User: The target is an SRPBCC family protein from Dothideomycetidae.

Target sequence: MVHIHTQTEIAASPEKVREIFLDFAKLSEWHKTVFKEIHYAPGKTSPDVGDKLKVIGEGMTFEPIVVENSAQKFAWIGSLPYIFTGVHAYHFRHSQENPGNTTFVQEENFSGLLSFLMWTSMGSRTKAGFEKINADLKARAESS

Starting nanobody, numbered sequentially: EVQLVESGGGLVQAGGSLRLSCVASGITISGRMMAWYRQPPGNERDWVATIFGINILYADSVKGRFTVSRDNAKNTLYLQMNSLEPEDTATYYCWDFDAKIWGQGTLVTVSS

Predicted structure:
């Protein structure tokens, strides 16, 4: 099992940060690299539990399934057959350091046959991608 | 008609163990993507674990303490819960991703 964790402080409420992150139709207004597009399930305008999303990312496209969408957490399961299976969680936590603000946390857990090799060969690139999302989301949430 | 019926909940002391069962009818659970969720009193429903194919993924809060298994002959999904903590107190639900249905839930109370 491989685990990746990043966090950043965002000067906006958790509700605002979550609303910006989950409005996939406007993703390209604030983030254009790690995720190019995220599509809700057909006929949907929100990412509900059980929905299969389409994520067009840098270098690959995949269809994660939403497992949680609550006030402080959004999570999905993604897999590529015979390569990896992972859960990715986005947390919109109330900041303890800066009341009223958000501690935005990304966590990824890989499992499966190649999860160790993916961490040792791709882990720093993957973490840098998470940090780019963090920075872009922070900039967007703090500029409005 | 597809139904999921959870059982095995109850009162247990912190550090104890329980095994929950989810018996399915109207579907055959073999190979299906299914999950356990829990709803703490006064809170939203939280994801606990998902099984699909040979893969099982767990929420960080339960990893290493909870184990999902499946008995295809009994059409039953299990959740083995060890090292229980008061924060594990919740109504536990079984979910099937294709049918998009919940069971009625089984209450687990962990006393300190």
């Amino acid at each position: 099992m491989v685990h990746i964790h990043t966090q950043t402080e965002i000067a906006a409420s958790p509700e605002k940060v979550r609303e910006i992150f989950l409005d996939f139709a406007k993703l390209s207004e604030w983030h254009k690299t790690v995720f190019k597009e995220i599509h809700y399930a057909p006929g949907k305008t929100s990412p509900d539990v059980g929905d299969k999303l389409k994520v067009i990312g840098e270098g690959m496209t995949f269809e994660p399934i939403v497992v949680e969408n609550s006030a402080q957490k959004f999570a999905w399961i993604g897999s590529l057959p015979y390569i990896f299976t992972g859960v990715h969680a986005y947390h919109f936590r109330h900041s303890q350091e800066n009341p009223g603000n958000t501690t935005f946390v990304q966590e990824e857990n890989f499992s499966g046959l190649l999860s160790f090799l993916m961490w040792t060969s791709m882990g720093s690139r993957t973490k840098a991608g998470f940090e780019k999302i963090n920075a872009d989301l922070k900039a967007r949430a703090e500029s409005s | 008609e597809v139904q999921l019926v959870e059982s095995g909940g109850g009162l247990v002391q912190a550090g104890g163990s329980l095994r929950l069962s989810c018996v399915a009818s109207g579907i055959t659970i073999s190979g299906r993507m299914m999950a356990w969720y829990r709803q703490p009193p006064g809170n939203e429903r939280d994801w606990v674990a998902t099984i699909f194919g040979i893969n099982i993924l767990y929420a960080d809060s339960v990893k290493g303490r909870f184990t999902v298994s499946r008995d295809n002959a009994k059409n039953t999904l299990y959740l083995q819960m060890n090292s229980l903590e008061p924060e594990d107190t919740a109504t536990y639900y079984c979910w099937d991703f294709d049918a998009k249905i919940w069971g009625q839930g089984t209450l687990v109370t962990v006393s300190s």

All structures and outcomes here are computed predictions, with no experimental testing behind them.

The binder's Thr50, in CDR2, rests against target Ile77. How would you characterise the impact of T50G on the bound state?

Reply: The bound state is predicted to be destabilised. Glycine makes no lasting contact, and the binder's Asp60 loses its hydrogen bond to target Asn109. Removing the side chain probably leaves a gap beside Ile77.

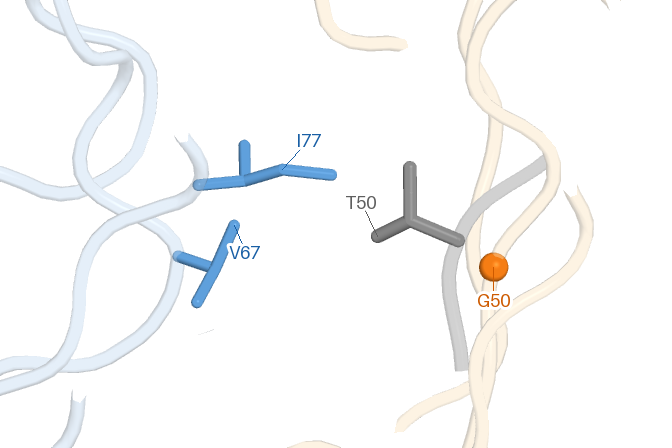
T50G near target Val67 and Ile77, with the old side chain gray, the new orange and target residues blue. The close-ups each come from a single predicted structure, whose polar contacts are dashed; a bond that most other predictions lack is treated as absent in the text.

User: Is T50Y, at that same contact with Ile77, harmful or helpful to the complex?

Reply: Very harmful, in the prediction. No reliable bound arrangement emerges, perhaps because the ring is too large for this spot.

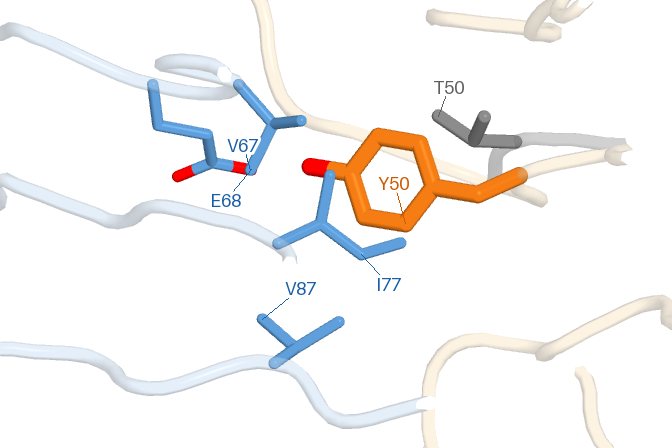
T50Y near target Val67, Glu68, Ile77 and Val87.

User: In CDR2, Asn55 touches target Thr85, while Leu57 touches target Ile77, Thr85 and Gly86. Is the N55M, L57V mutant predicted to bind weaker than the baseline, or stronger?

Reply: Much weaker, the model suggests. Met55 only grazes target Thr85 and Ser111, Val57 touches just target Val87, and the binder's hydrogen bonds to Asn109 disappear. Valine may be too short, but either mutation could be responsible.

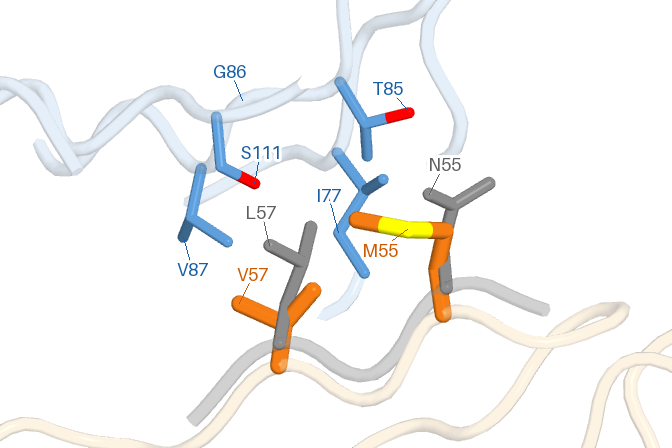
N55M and L57V near target Ile77, Thr85, Gly86, Val87 and Ser111.

User: Phe52, also in CDR2, lies against target Ile77 and Thr85. How does F52Y alter the interaction?

Reply: It leaves the predicted interaction essentially unaltered, and the baseline stays. Tyrosine keeps Ile77 but loses Thr85, suggesting the latter contact matters little here.

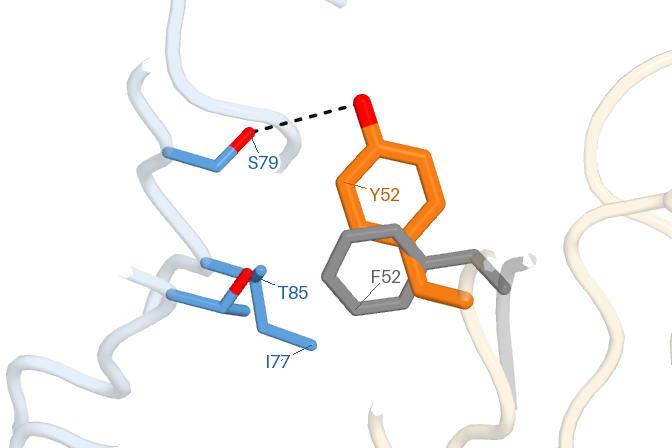
F52Y near target Ile77, Ser79 and Thr85.

User: Lys100, in CDR3, touches target Gly50 and forms a salt bridge with target Asp51. Judge K100T: does predicted binding drop?

Reply: Yes, predicted binding drops sharply, and the binder cannot be placed with confidence. Threonine is short and uncharged, so losing the salt bridge is the likely cause.

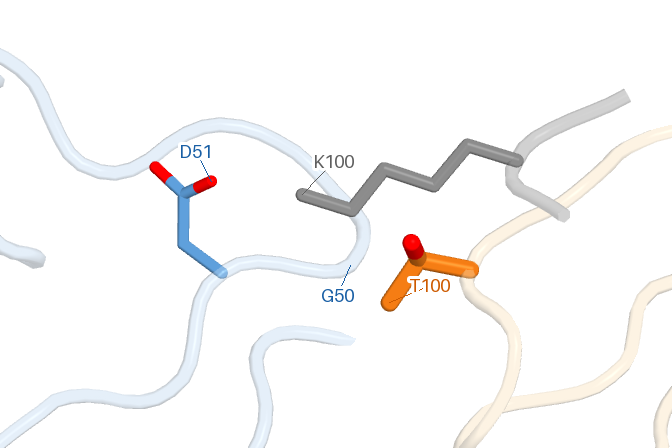
K100T near target Gly50 and Asp51.

User: What impact does K100N, replacing the same partner of Asp51, have on the bound state?

Reply: The modelled bound state is greatly destabilised, with no dependable placement. Polarity alone apparently cannot replace lysine's charge and reach.

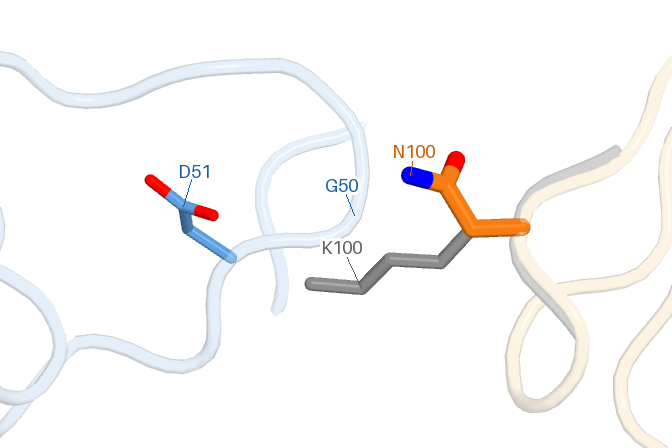
K100N laid onto the baseline's pose, near target Gly50 and Asp51.

User: Is T50V with K100N, changing the contacts with target Ile77 and Asp51 together, harmful or helpful?

Reply: Very harmful, by prediction, and the binding geometry is uncertain. K100N does this by itself, so we learn little about valine.

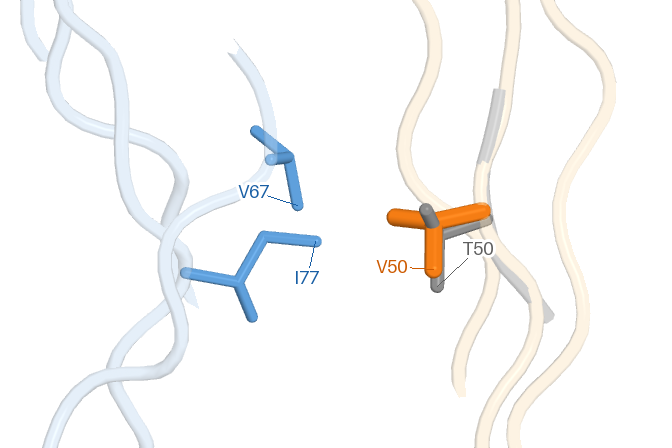
T50V laid onto the baseline's pose, near target Val67 and Ile77.

User: Back to Leu57, which covers target Ile77, Thr85 and Gly86. Would L57Q be expected to bind weaker or stronger?

Reply: It is predicted to be weaker. Glutamine hydrogen-bonds to target Ser111 and the Thr85 backbone, and touches Val87. However, it leaves Ile77, and the binder's Phe52 loses its contacts. The new polar bonds probably fail to repay the lost hydrophobic packing.

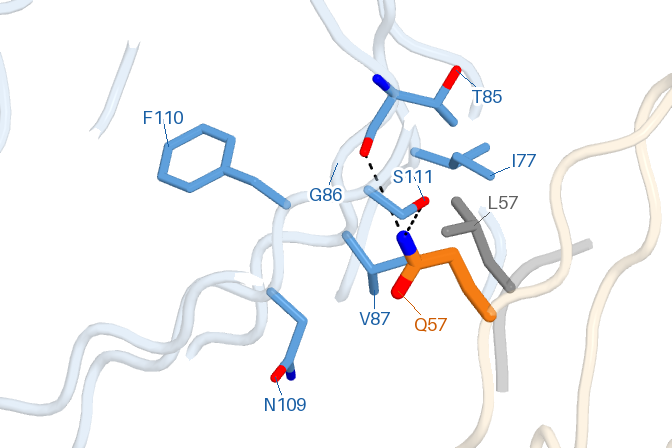
L57Q near target Ile77, Thr85, Gly86, Val87, Asn109, Phe110 and Ser111.

User: Phe97, in CDR3, nestles against target Gly50, Ile65 and Val67. How does F97W alter the interaction?

Reply: The computed interaction is greatly diminished, with no convincing complex. The larger indole may not fit where the phenyl ring sits.

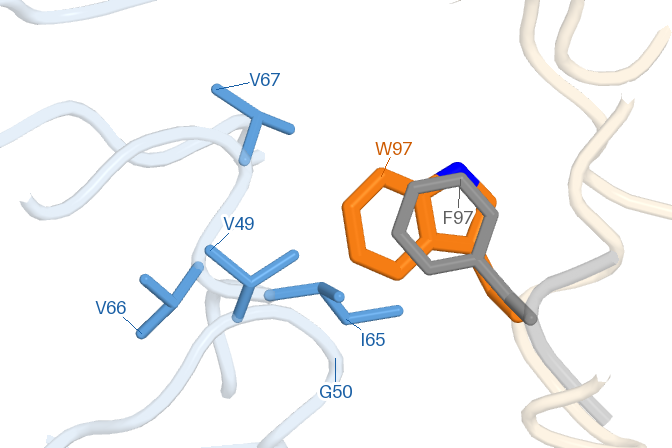
F97W near target Val49, Gly50, Ile65, Val66 and Val67.

User: Trp95, also in CDR3, leans on target Val49. With W95E, does modelled binding drop?

Reply: Yes, it is expected to drop steeply, and the model finds no trustworthy arrangement. Glutamate swaps a broad nonpolar surface for a charge, probably a poor match for valine.

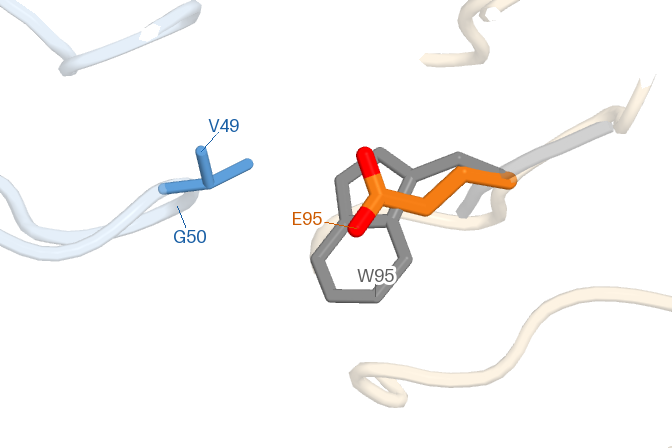
W95E laid onto the baseline's pose, near target Val49 and Gly50.

User: How would you characterise F97M, at the ring touching target Gly50, Ile65 and Val67?

Reply: The predicted bound state is strongly destabilised. Methionine keeps Gly50 and Ile65 but misses Val67. Together with the tryptophan result, this suggests that shape matters here as well as hydrophobicity.

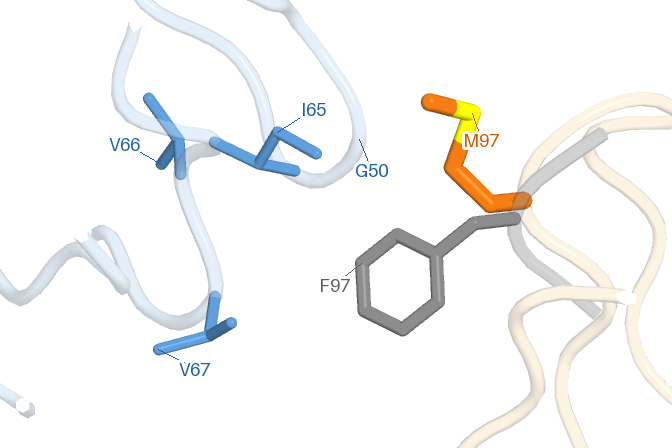
F97M near target Gly50, Ile65, Val66 and Val67.

User: Asn55 and Leu57 both touch target Thr85, with the leucine also on Ile77 and Gly86. Is N55Y with L57Y harmful or helpful?

Reply: It is predicted to be very harmful, leaving the binder's position uncertain. One or both rings may crowd the site, but this mutant cannot tell us which.

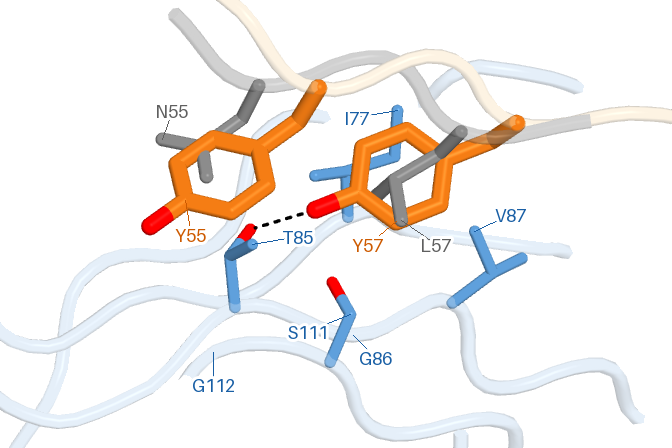
N55Y and L57Y near target Ile77, Thr85, Gly86, Val87, Ser111 and Gly112.

User: Thr50 and Leu57 share target Ile77. Is the T50V, L57F mutant predicted to bind weaker or stronger?

Reply: Weaker, the model says. Phe57 spreads across target Met1, Ile77, Thr85, Gly86, Val87 and Asn109, while Val50 only brushes Ile77 and Val87. The binder's Asn55 gains a hydrogen bond to target Ser111, and its Asp60 loses the one to Asn109. These contacts do not clearly explain the decline or single out either mutation.

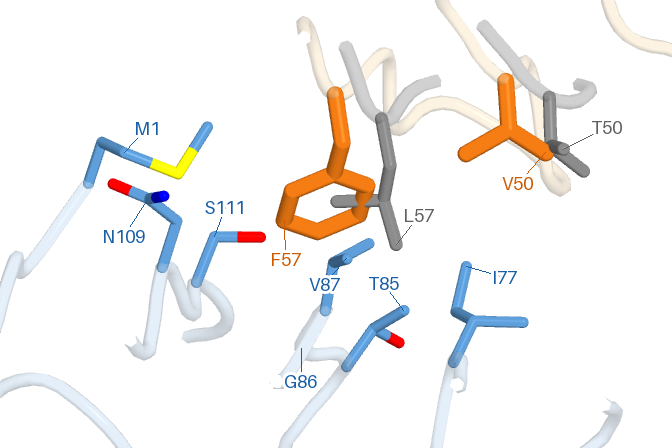
T50V and L57F near target Met1, Ile77, Thr85, Gly86, Val87, Asn109 and Ser111.

User: How does L57Y alone alter the interaction, replacing the leucine on target Ile77, Thr85 and Gly86?

Reply: The predicted interaction is enhanced, and this mutant becomes the baseline. Tyrosine covers Ile77, Gly86 and Val87 and hydrogen-bonds to Thr85, although the binder's Phe52 and Asn55 lose their contacts. Combining a nonpolar ring with a hydroxyl seems to suit this mixed surface. It also implicates N55Y, alone or through the pairing, in the double tyrosine's poor result.

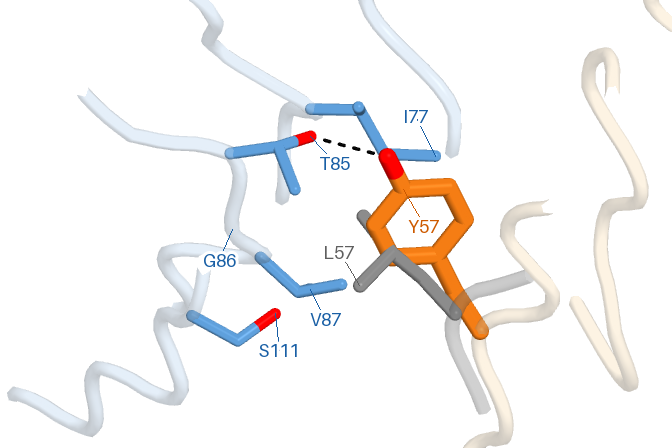
L57Y near target Ile77, Thr85, Gly86, Val87 and Ser111.

User: Ile56, in CDR2, has no persistent contact with the target. With I56L, does computed binding drop?

Reply: No, predicted binding climbs, and Leu56 joins Tyr57 in the baseline. Leucine makes no persistent contact either, so the contacts do not explain the gain. An effect on loop shape is possible.

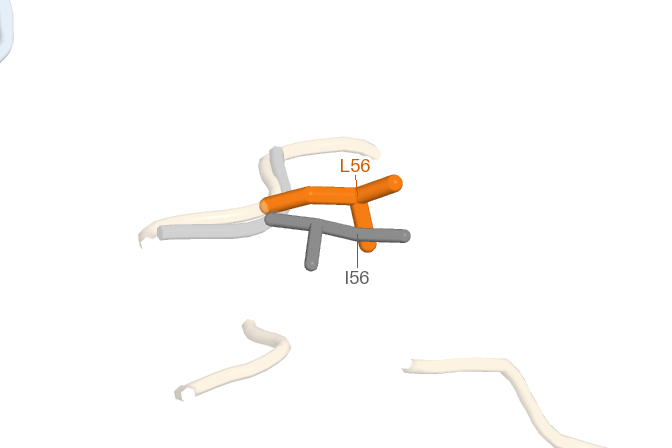
I56L, with no target residue close enough to be drawn.

User: In this baseline, Lys100 still pairs with target Asp51. What impact does K100T have now?

Reply: The modelled bound state is again severely destabilised, with no reliable placement. The CDR2 gains apparently cannot make up for the missing salt bridge.

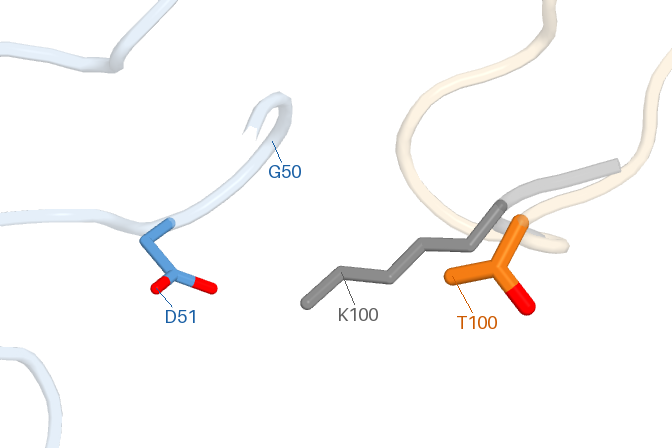
K100T laid onto the baseline's pose, near target Gly50 and Asp51.

User: Thr50 still touches target Ile77, while Phe52 now has no steady contact. Is T50I with F52K harmful or helpful?

Reply: Helpful, according to the prediction, and both are carried forward. Ile50 reaches target Val67 as well as Ile77, while Lys52 only skims target Ile65, Ile77 and Ser79. The binder's Asp46 gains a salt bridge to target Lys73, though its Trp47 loses hold of target Glu68 and its Lys63 of target Asn109. Isoleucine plausibly fills the hydrophobic space better, but neither mutation is tried alone.

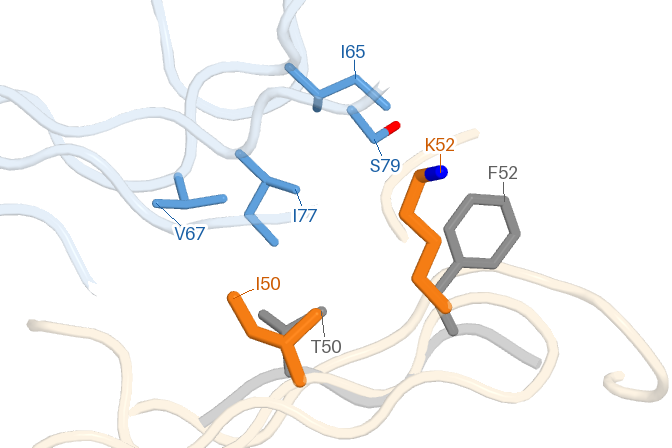
T50I and F52K near target Ile65, Val67, Ile77 and Ser79.

User: Which design is best overall, and what does this target want?

Reply: The best carries T50I, F52K, I56L and L57Y. It is predicted to bind far better than the start, with a confidently modelled interface.

Final sequence: EVQLVESGGGLVQAGGSLRLSCVASGITISGRMMAWYRQPPGNERDWVAIIKGINLYYADSVKGRFTVSRDNAKNTLYLQMNSLEPEDTATYYCWDFDAKIWGQGTLVTVSS

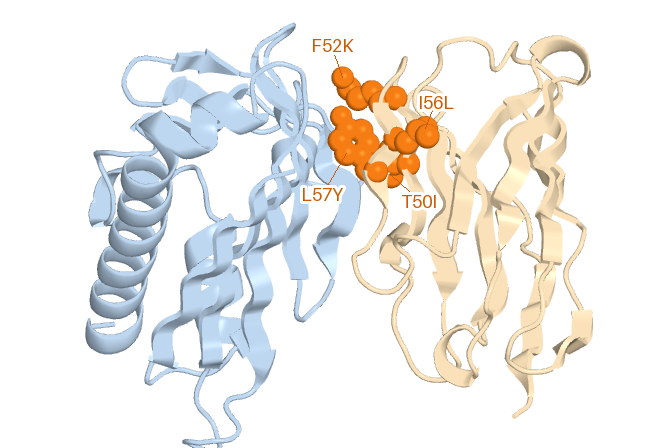
The final complex, with the target pale blue, the binder pale orange and the side chains that differ from the start as orange spheres.

The predictions favor keeping CDR3 intact: Trp95 on target Val49, Phe97 on target Gly50, Ile65 and Val67, and positively charged Lys100 paired with target Asp51.

On the target's strands, they favor tyrosine at binder position 57, covering Ile77 and Val87 while hydrogen-bonding to Thr85. Position 50 appears to suit a medium, branched hydrophobic side chain, with isoleucine favored alongside Lys52. Position 52 seems tolerant, and leucine is preferred at 56 for unclear reasons.

Unmutated binder residues complete the modelled interface. Met33 touches target Ile65, Trp47 covers target Val67 and Val87, Tyr37 and Glu44 hydrogen-bond to the target backbone, and Asp46 pairs with target Lys73.

The predictions argue against glycine or tyrosine at binder position 50, glutamine at 57, glutamate at 95, tryptophan or methionine at 97, and short neutral residues at 100. Larger residues at 55 are also suspect, though they appear only in double mutants.